Interviewer: What is the starting design, and how does it sit on its target?

Designer: It is a nanobody against an Activator of Hsp90 ATPase 1 family protein from Microcella, possibly just one domain, and the model finds no convincing way to seat it. All structures and binding effects here are computed rather than measured, so they may be mistaken.

Interviewer: Here are the sequences, numbered sequentially along each chain rather than by an antibody scheme.

Target: MGPQSSLTDMTDVSPSGFRSVRDIAATPERVWEVLTTPSAFATWFGTDDASIDQRDTVMFELAGAEANGCSLTLSQTGGGLDADGYAQAAAGWAGFVDVIERLAAG

Starting nanobody: QVQLVESGGGLVQAGGSLRLSCAASGFTESILVMRWYRQAPGKEREWVAAIVVEDGSTYYADSVKGRFTISRDNAKNTVYLQMNSLKPEDTAVYYCNVLVRSGTGELTLYWGQGTQVTVSA

What happens with Y59->R in the nanobody's CDR2, plus L99->K and G105->I in CDR3?

Designer: Without a reliable pose, the old residues have no known partners. This design comes out behind the start in the prediction. It remains unplaced, so contacts cannot explain why.

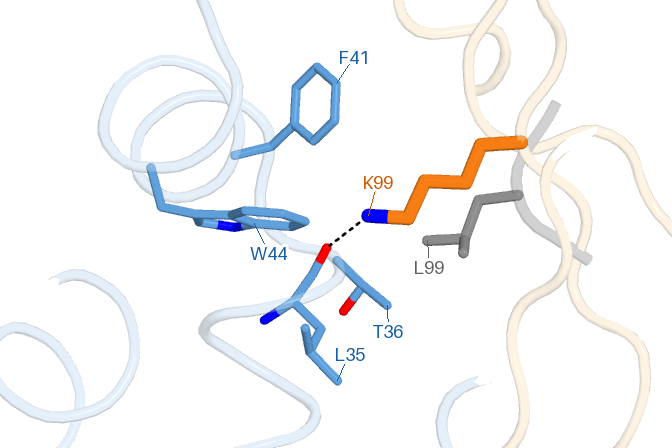
L99->K near target L35, T36, F41 and W44, with the old side chain gray, the new one orange and target residues blue. The close-ups each come from a single predicted structure, whose polar contacts are dashed; the discussion ignores those that don't recur across predictions.

Interviewer: What about L99->E, L107->W and Y110->F, all in CDR3?

Designer: These also have no established contacts to begin with. The combination is expected to reduce affinity. No dependable pose emerges, and the three effects cannot be separated.

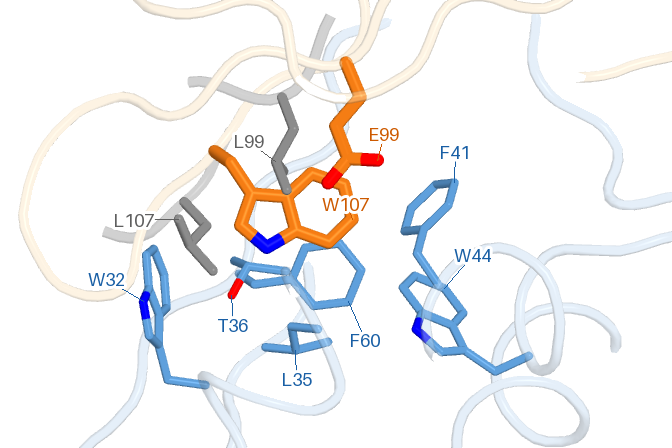
L107->W and L99->E near target W32, L35, T36, F41, W44 and F60.

Interviewer: And L109->G alone?

Designer: That removes a CDR3 side chain whose partners are undefined. By the model, the design is less likely to bind than the start. Glycine gives up hydrophobic surface and adds flexibility, but without a pose that explanation is a guess.

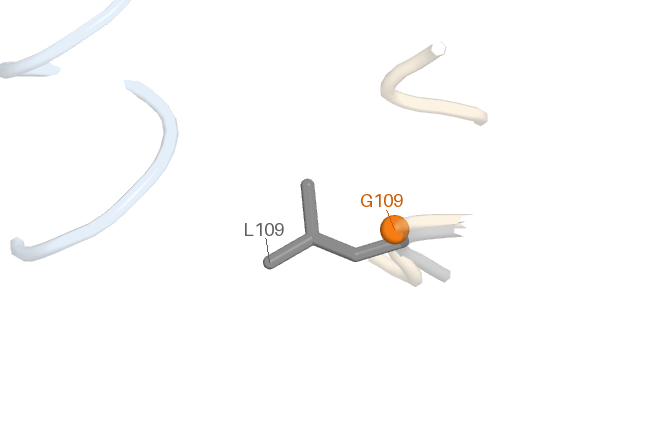
L109->G, with the old binder laid onto the new pose and no target residue close enough to draw.

Interviewer: Suppose the nanobody takes L107->Y and T108->D.

Designer: Neither of these CDR3 neighbors has an assigned contact. The result is expected to be a weaker binder. Adding an aromatic ring and a negative charge leaves its placement unresolved.

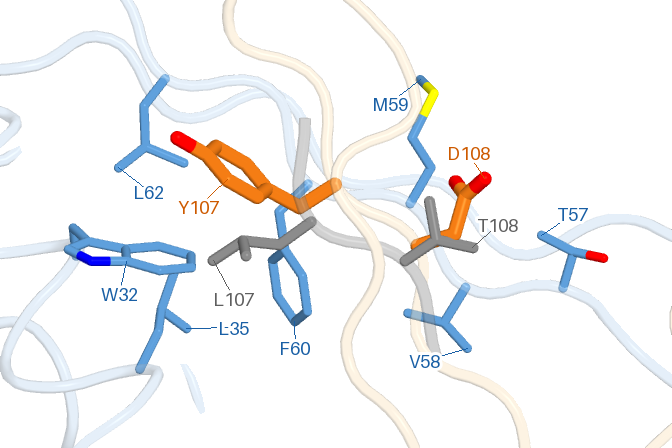
L107->Y and T108->D near target W32, L35, T57 to F60, and L62.

Interviewer: How does L107->Y fare with L109->I and, in CDR2, A50->H?

Designer: Again, the starting contacts are unknown. The prediction puts this design behind the start. It has no trustworthy interface to interpret, so the original sequence remains the best design so far.

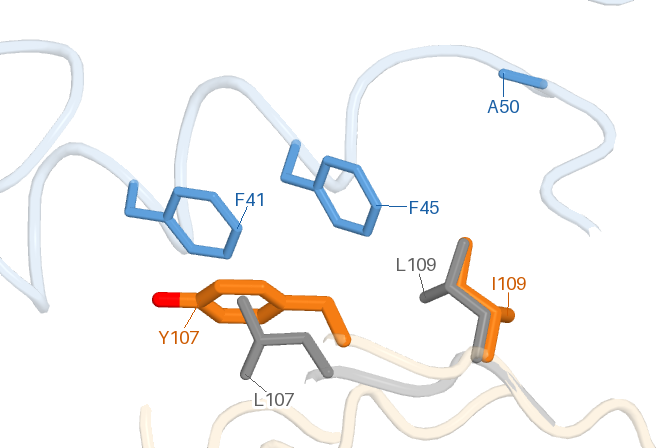
L107->Y and L109->I, with the old binder laid onto the new pose and target F41, F45 and A50 drawn.

Interviewer: What do L99->F and L107->T do?

Designer: They turn one CDR3 leucine aromatic and the other small and polar, neither having known partners. Together they are expected to reduce affinity. The nanobody still finds no settled position, leaving the cause open.

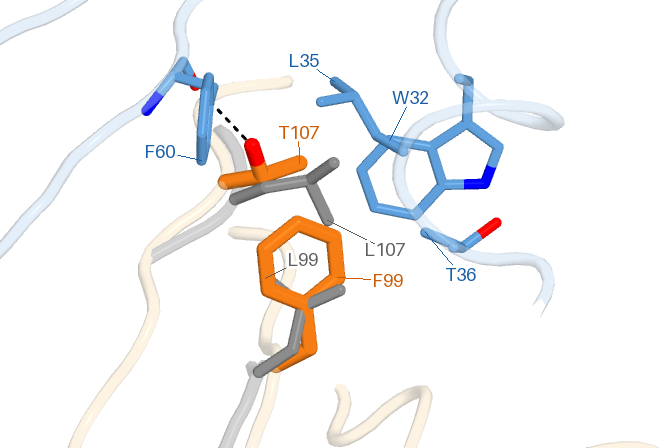
L107->T and L99->F near target W32, L35, T36 and F60.

Interviewer: And the single replacement E106->T?

Designer: This CDR3 glutamate has no defined contact either. The design is far more likely to bind, by the model, and becomes the best design so far. A clear pose appears, with the new T106 resting against target M59. Nanobody G105, L107 and L109 form backbone hydrogen bonds with target L62, F60 and V58 respectively, so CDR3 runs alongside a target strand. Threonine favors strand geometry, which probably helps that pairing. Removing a negative charge near target E61 may help too.

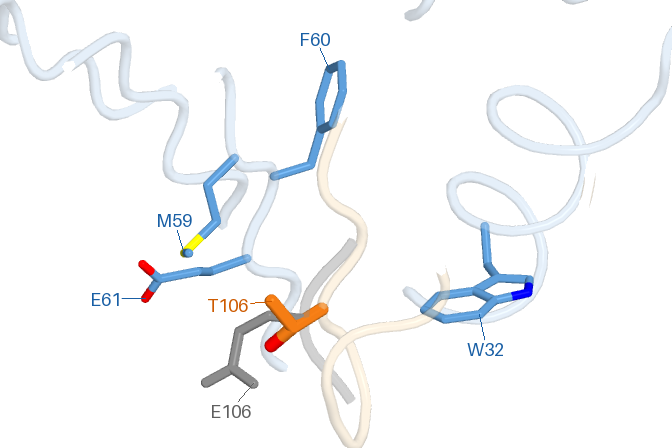
E106->T near target W32, M59, F60 and E61.

Interviewer: With T106 kept, what does G103->D do?

Designer: That CDR3 glycine only grazes target W32. The replacement is expected to reduce affinity sharply. The aspartate makes no lasting contact, and the backbone hydrogen bond from nanobody G105 to target L62 disappears. Glycine may permit a bend that holds this end of the loop in place.

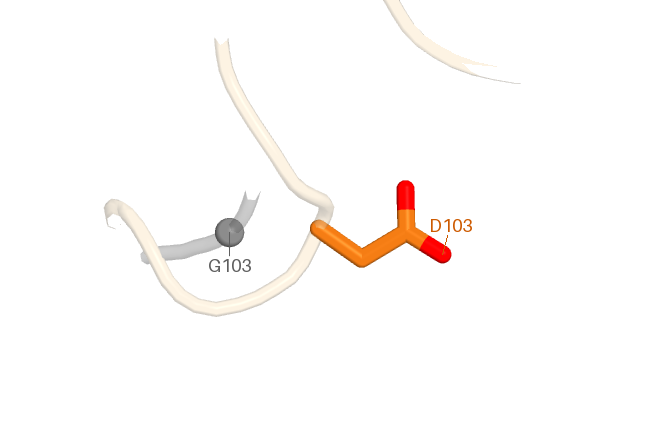
G103->D, with no target residue close enough to draw.

Interviewer: What about V33->L in CDR1, with T108->D and L109->Q?

Designer: Nanobody V33 lies against target F41, and T108 brushes the target strand from T57 to M59. L109, besides its backbone bond, nestles among target F45, V58, F60 and W93. This design comes out far behind the best design so far in the prediction. It loses the pose. Polar glutamine in that hydrophobic patch is a plausible cause, though it isn't tested alone.

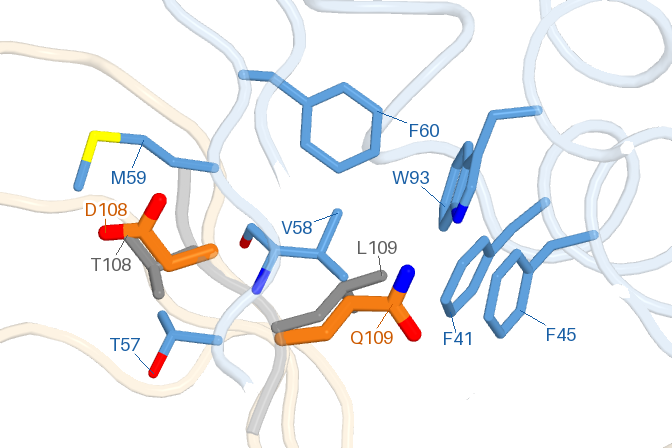
L109->Q and T108->D laid onto the earlier design's pose, near target F41, F45, T57 to F60, and W93.

Interviewer: How does G105->I do by itself?

Designer: The glycine's contribution is its backbone hydrogen bond to target L62. The variant is expected to be a weaker binder. Isoleucine touches L62, but the hydrogen bond is gone. Perhaps branching so close to the backbone disturbs the loop's shape here, costing more than the contact returns.

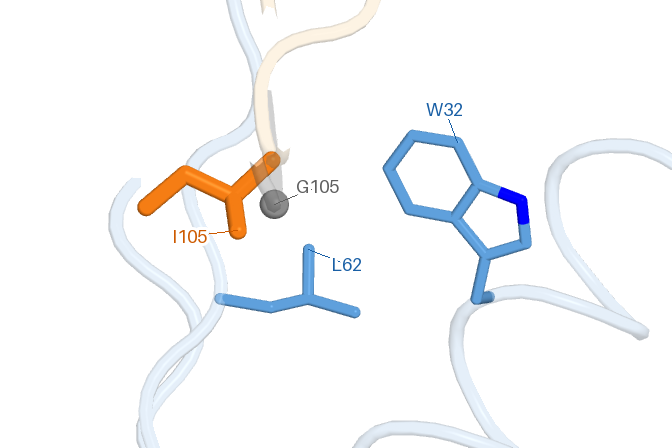
G105->I near target W32 and L62.

Interviewer: Take R101->S, L107->E and L109->G together.

Designer: In CDR3, R101 leans on target W32. L107 sits between the target's helix and strand, touching W32, L35, T36 and F60, while L109 fills its hydrophobic patch. The model makes this design much less likely to bind. No reliable pose survives, probably because it strips away several packing side chains and puts a charge among nonpolar ones.

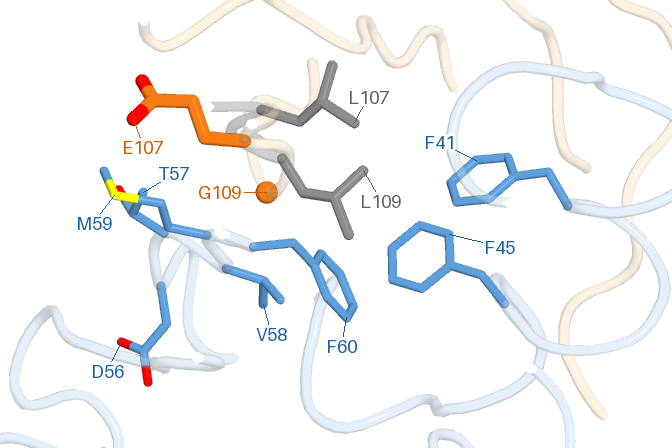
L107->E and L109->G near target F41, F45 and D56 to F60.

Interviewer: What if the only replacement is L107->F?

Designer: The leucine has those same four partners, plus its backbone bond to target F60. Phenylalanine is expected to reduce affinity greatly. This one change is enough to lose the pose. Being hydrophobic is apparently insufficient: the rigid ring may not fit between helix and strand while the backbones stay paired.

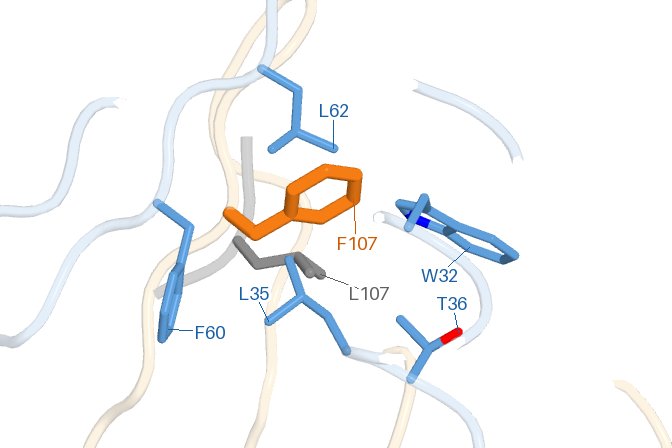
L107->F near target W32, L35, T36, F60 and L62.

Interviewer: And L107->F accompanied by T106->M and L109->S?

Designer: These replace the threonine on target M59 and both leucines bonded to the target strand. In the prediction, the design falls far behind. It too lacks a settled pose. Since L107->F does that alone, we learn little about methionine or serine.

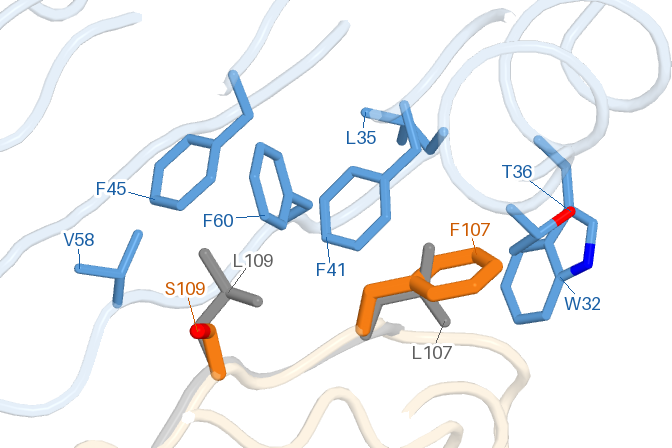
L107->F and L109->S laid onto the earlier design's pose, near target W32, L35, T36, F41, F45, V58 and F60.

Interviewer: What comes of V33->I with G105->R?

Designer: Beforehand, the valine touches target F41 and the glycine hydrogen-bonds to target L62. The pair is expected to enhance affinity, giving a new best design so far. Nanobody I33 now meets target T36 and P38, and framework W47 picks up target F41. R105 both keeps the backbone bond and lies against L62. Unlike isoleucine, arginine is unbranched near the backbone, which may let it do both. Neither replacement can take sole credit.

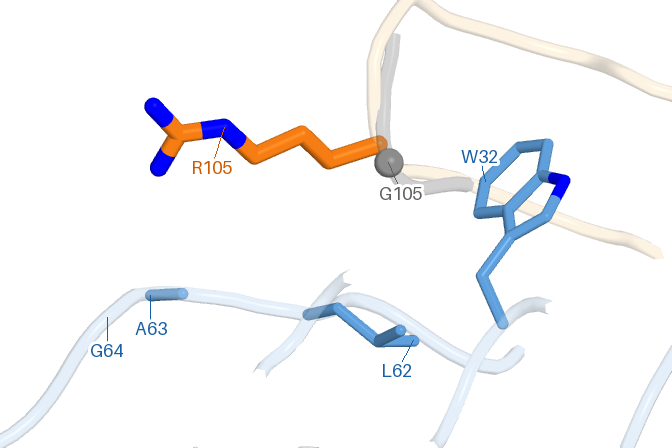
G105->R near target W32, L62, A63 and G64.

Interviewer: Carrying those forward, what about G103->L, R105->E and L109->R?

Designer: Nanobody G103 skims target W32, R105 holds target L62, and L109 contacts target V58, F60 and W93. This is expected to be a much weaker binder. The model can no longer place it. Burying arginine in the hydrophobic patch, losing glycine's flexibility and reversing the charge at 105 could each contribute.

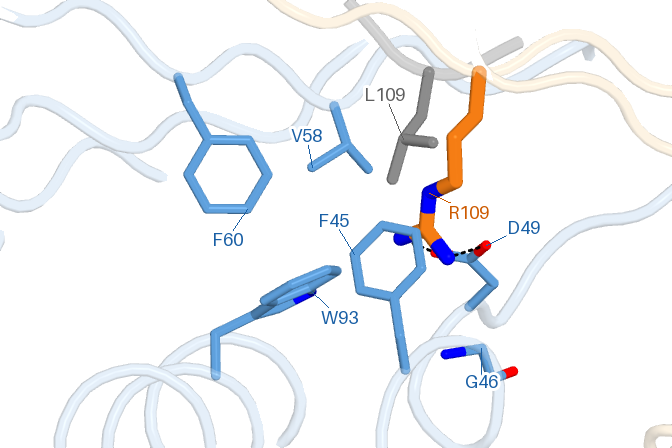
L109->R near target F45, G46, D49, V58, F60 and W93.

Interviewer: What about S30->P in CDR1, S57->G in CDR2 and L99->E?

Designer: Neither serine touches the target consistently, while the leucine rests on target T36. This design comes out ahead in the prediction and becomes the best design so far. The proline and glycine make no lasting contacts, and E99 only brushes target L35, T36 and F41. Elsewhere, nanobody R45 gains target F45, nanobody A50 gains target P38, and L109 gains target F41, which nanobody W47 releases.

That suggests a shift in seating, perhaps through altered loop shapes, but the contacts don't identify the responsible replacement. L99->E also appeared in an earlier, unplaced design that fell behind, so glutamate is not necessarily helpful in itself.

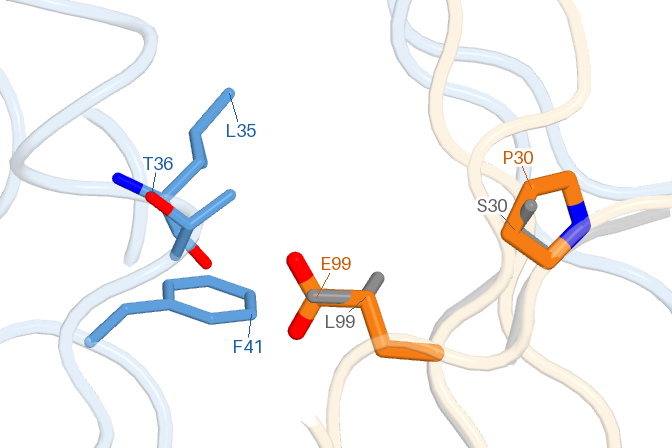
L99->E and S30->P, with target L35, T36 and F41 drawn.

Interviewer: From there, how do Y59->L, L107->I and L109->V fare?

Designer: Nanobody Y59 sits on target P38. L107 touches target W32, L35, T36 and F60, and L109 touches target F41, V58 and F60. By the model, the design is less likely to bind. Both backbone bonds persist, and the new L59 reaches target P38 and S39, but I107 loses T36 and V109 loses its side-chain packing. Isoleucine and valine suit strands, yet seem to lack leucine's reach here.

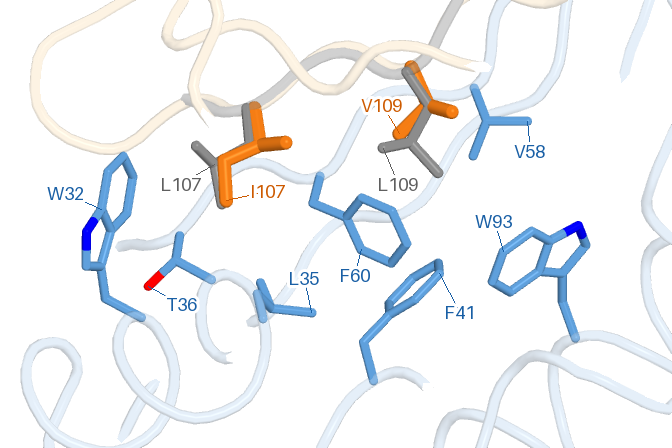
L107->I and L109->V near target W32, L35, T36, F41, V58, F60 and W93.

Interviewer: And L32->S in CDR1, with R101->I and L109->H?

Designer: Nanobody L32 lightly touches target W32 and T36, R101 leans on target W32, and L109 has the contacts just described. These replacements are expected to reduce affinity substantially. The serine makes no lasting contact, while I101 keeps W32. H109 retains its backbone bond and touches F41 and F60, but no longer packs against V58. Nanobody I33 and L107 lose target T36, and nanobody A50 loses target P38. The grip on the helical side seems to loosen, though no single replacement can be blamed.

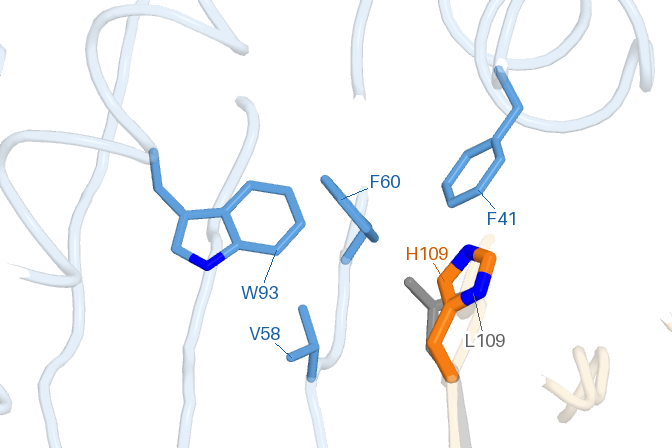
L109->H near target F41, V58, F60 and W93.

Interviewer: Which design is best overall?

Designer: The one carrying S30->P, V33->I, S57->G, L99->E, G105->R and E106->T. It comes out far ahead of the start in the prediction, with a confidently modelled interface.

Its sequence: QVQLVESGGGLVQAGGSLRLSCAASGFTEPILIMRWYRQAPGKEREWVAAIVVEDGGTYYADSVKGRFTISRDNAKNTVYLQMNSLKPEDTAVYYCNVEVRSGTRTLTLYWGQGTQVTVSA

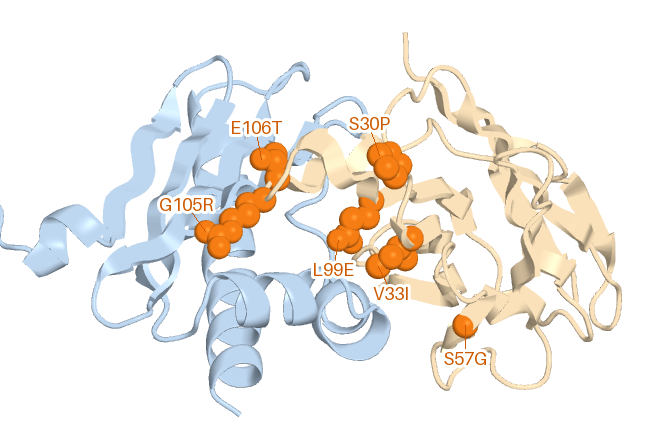
The whole final complex, with the target pale blue, the binder pale orange and side chains that differ from the start as orange spheres.

Interviewer: So what does this target want from a binder?

Designer: The predictions favor a CDR3 that pairs with the target's strand, through backbone bonds from nanobody 105, 107 and 109 to target L62, F60 and V58. Threonine at 106, against target M59, has the clearest individual support. Leucine suits 107, reaching target W32, L35, T36 and F60, and also 109, among target F41, V58 and F60. At 105, arginine's long chain contacts target P28 and L62, and in the final model its charged tip forms a salt bridge with target E29.

Around that core, the predictions favor broad packing. Nanobody R101 covers target W32, I33 meets target T36, A50 and Y59 meet target P38, and Y110 lies on target T57. From the framework, Y37, R45 and W111 gather on target F45, while W47 touches target A42.

On their own, the predictions disfavor aspartate for the nanobody's glycine at 103, isoleucine at 105, glutamate at 106 and phenylalanine at 107. Smaller, polar or charged residues at 109 also look worth avoiding, though that evidence comes mostly from combined replacements.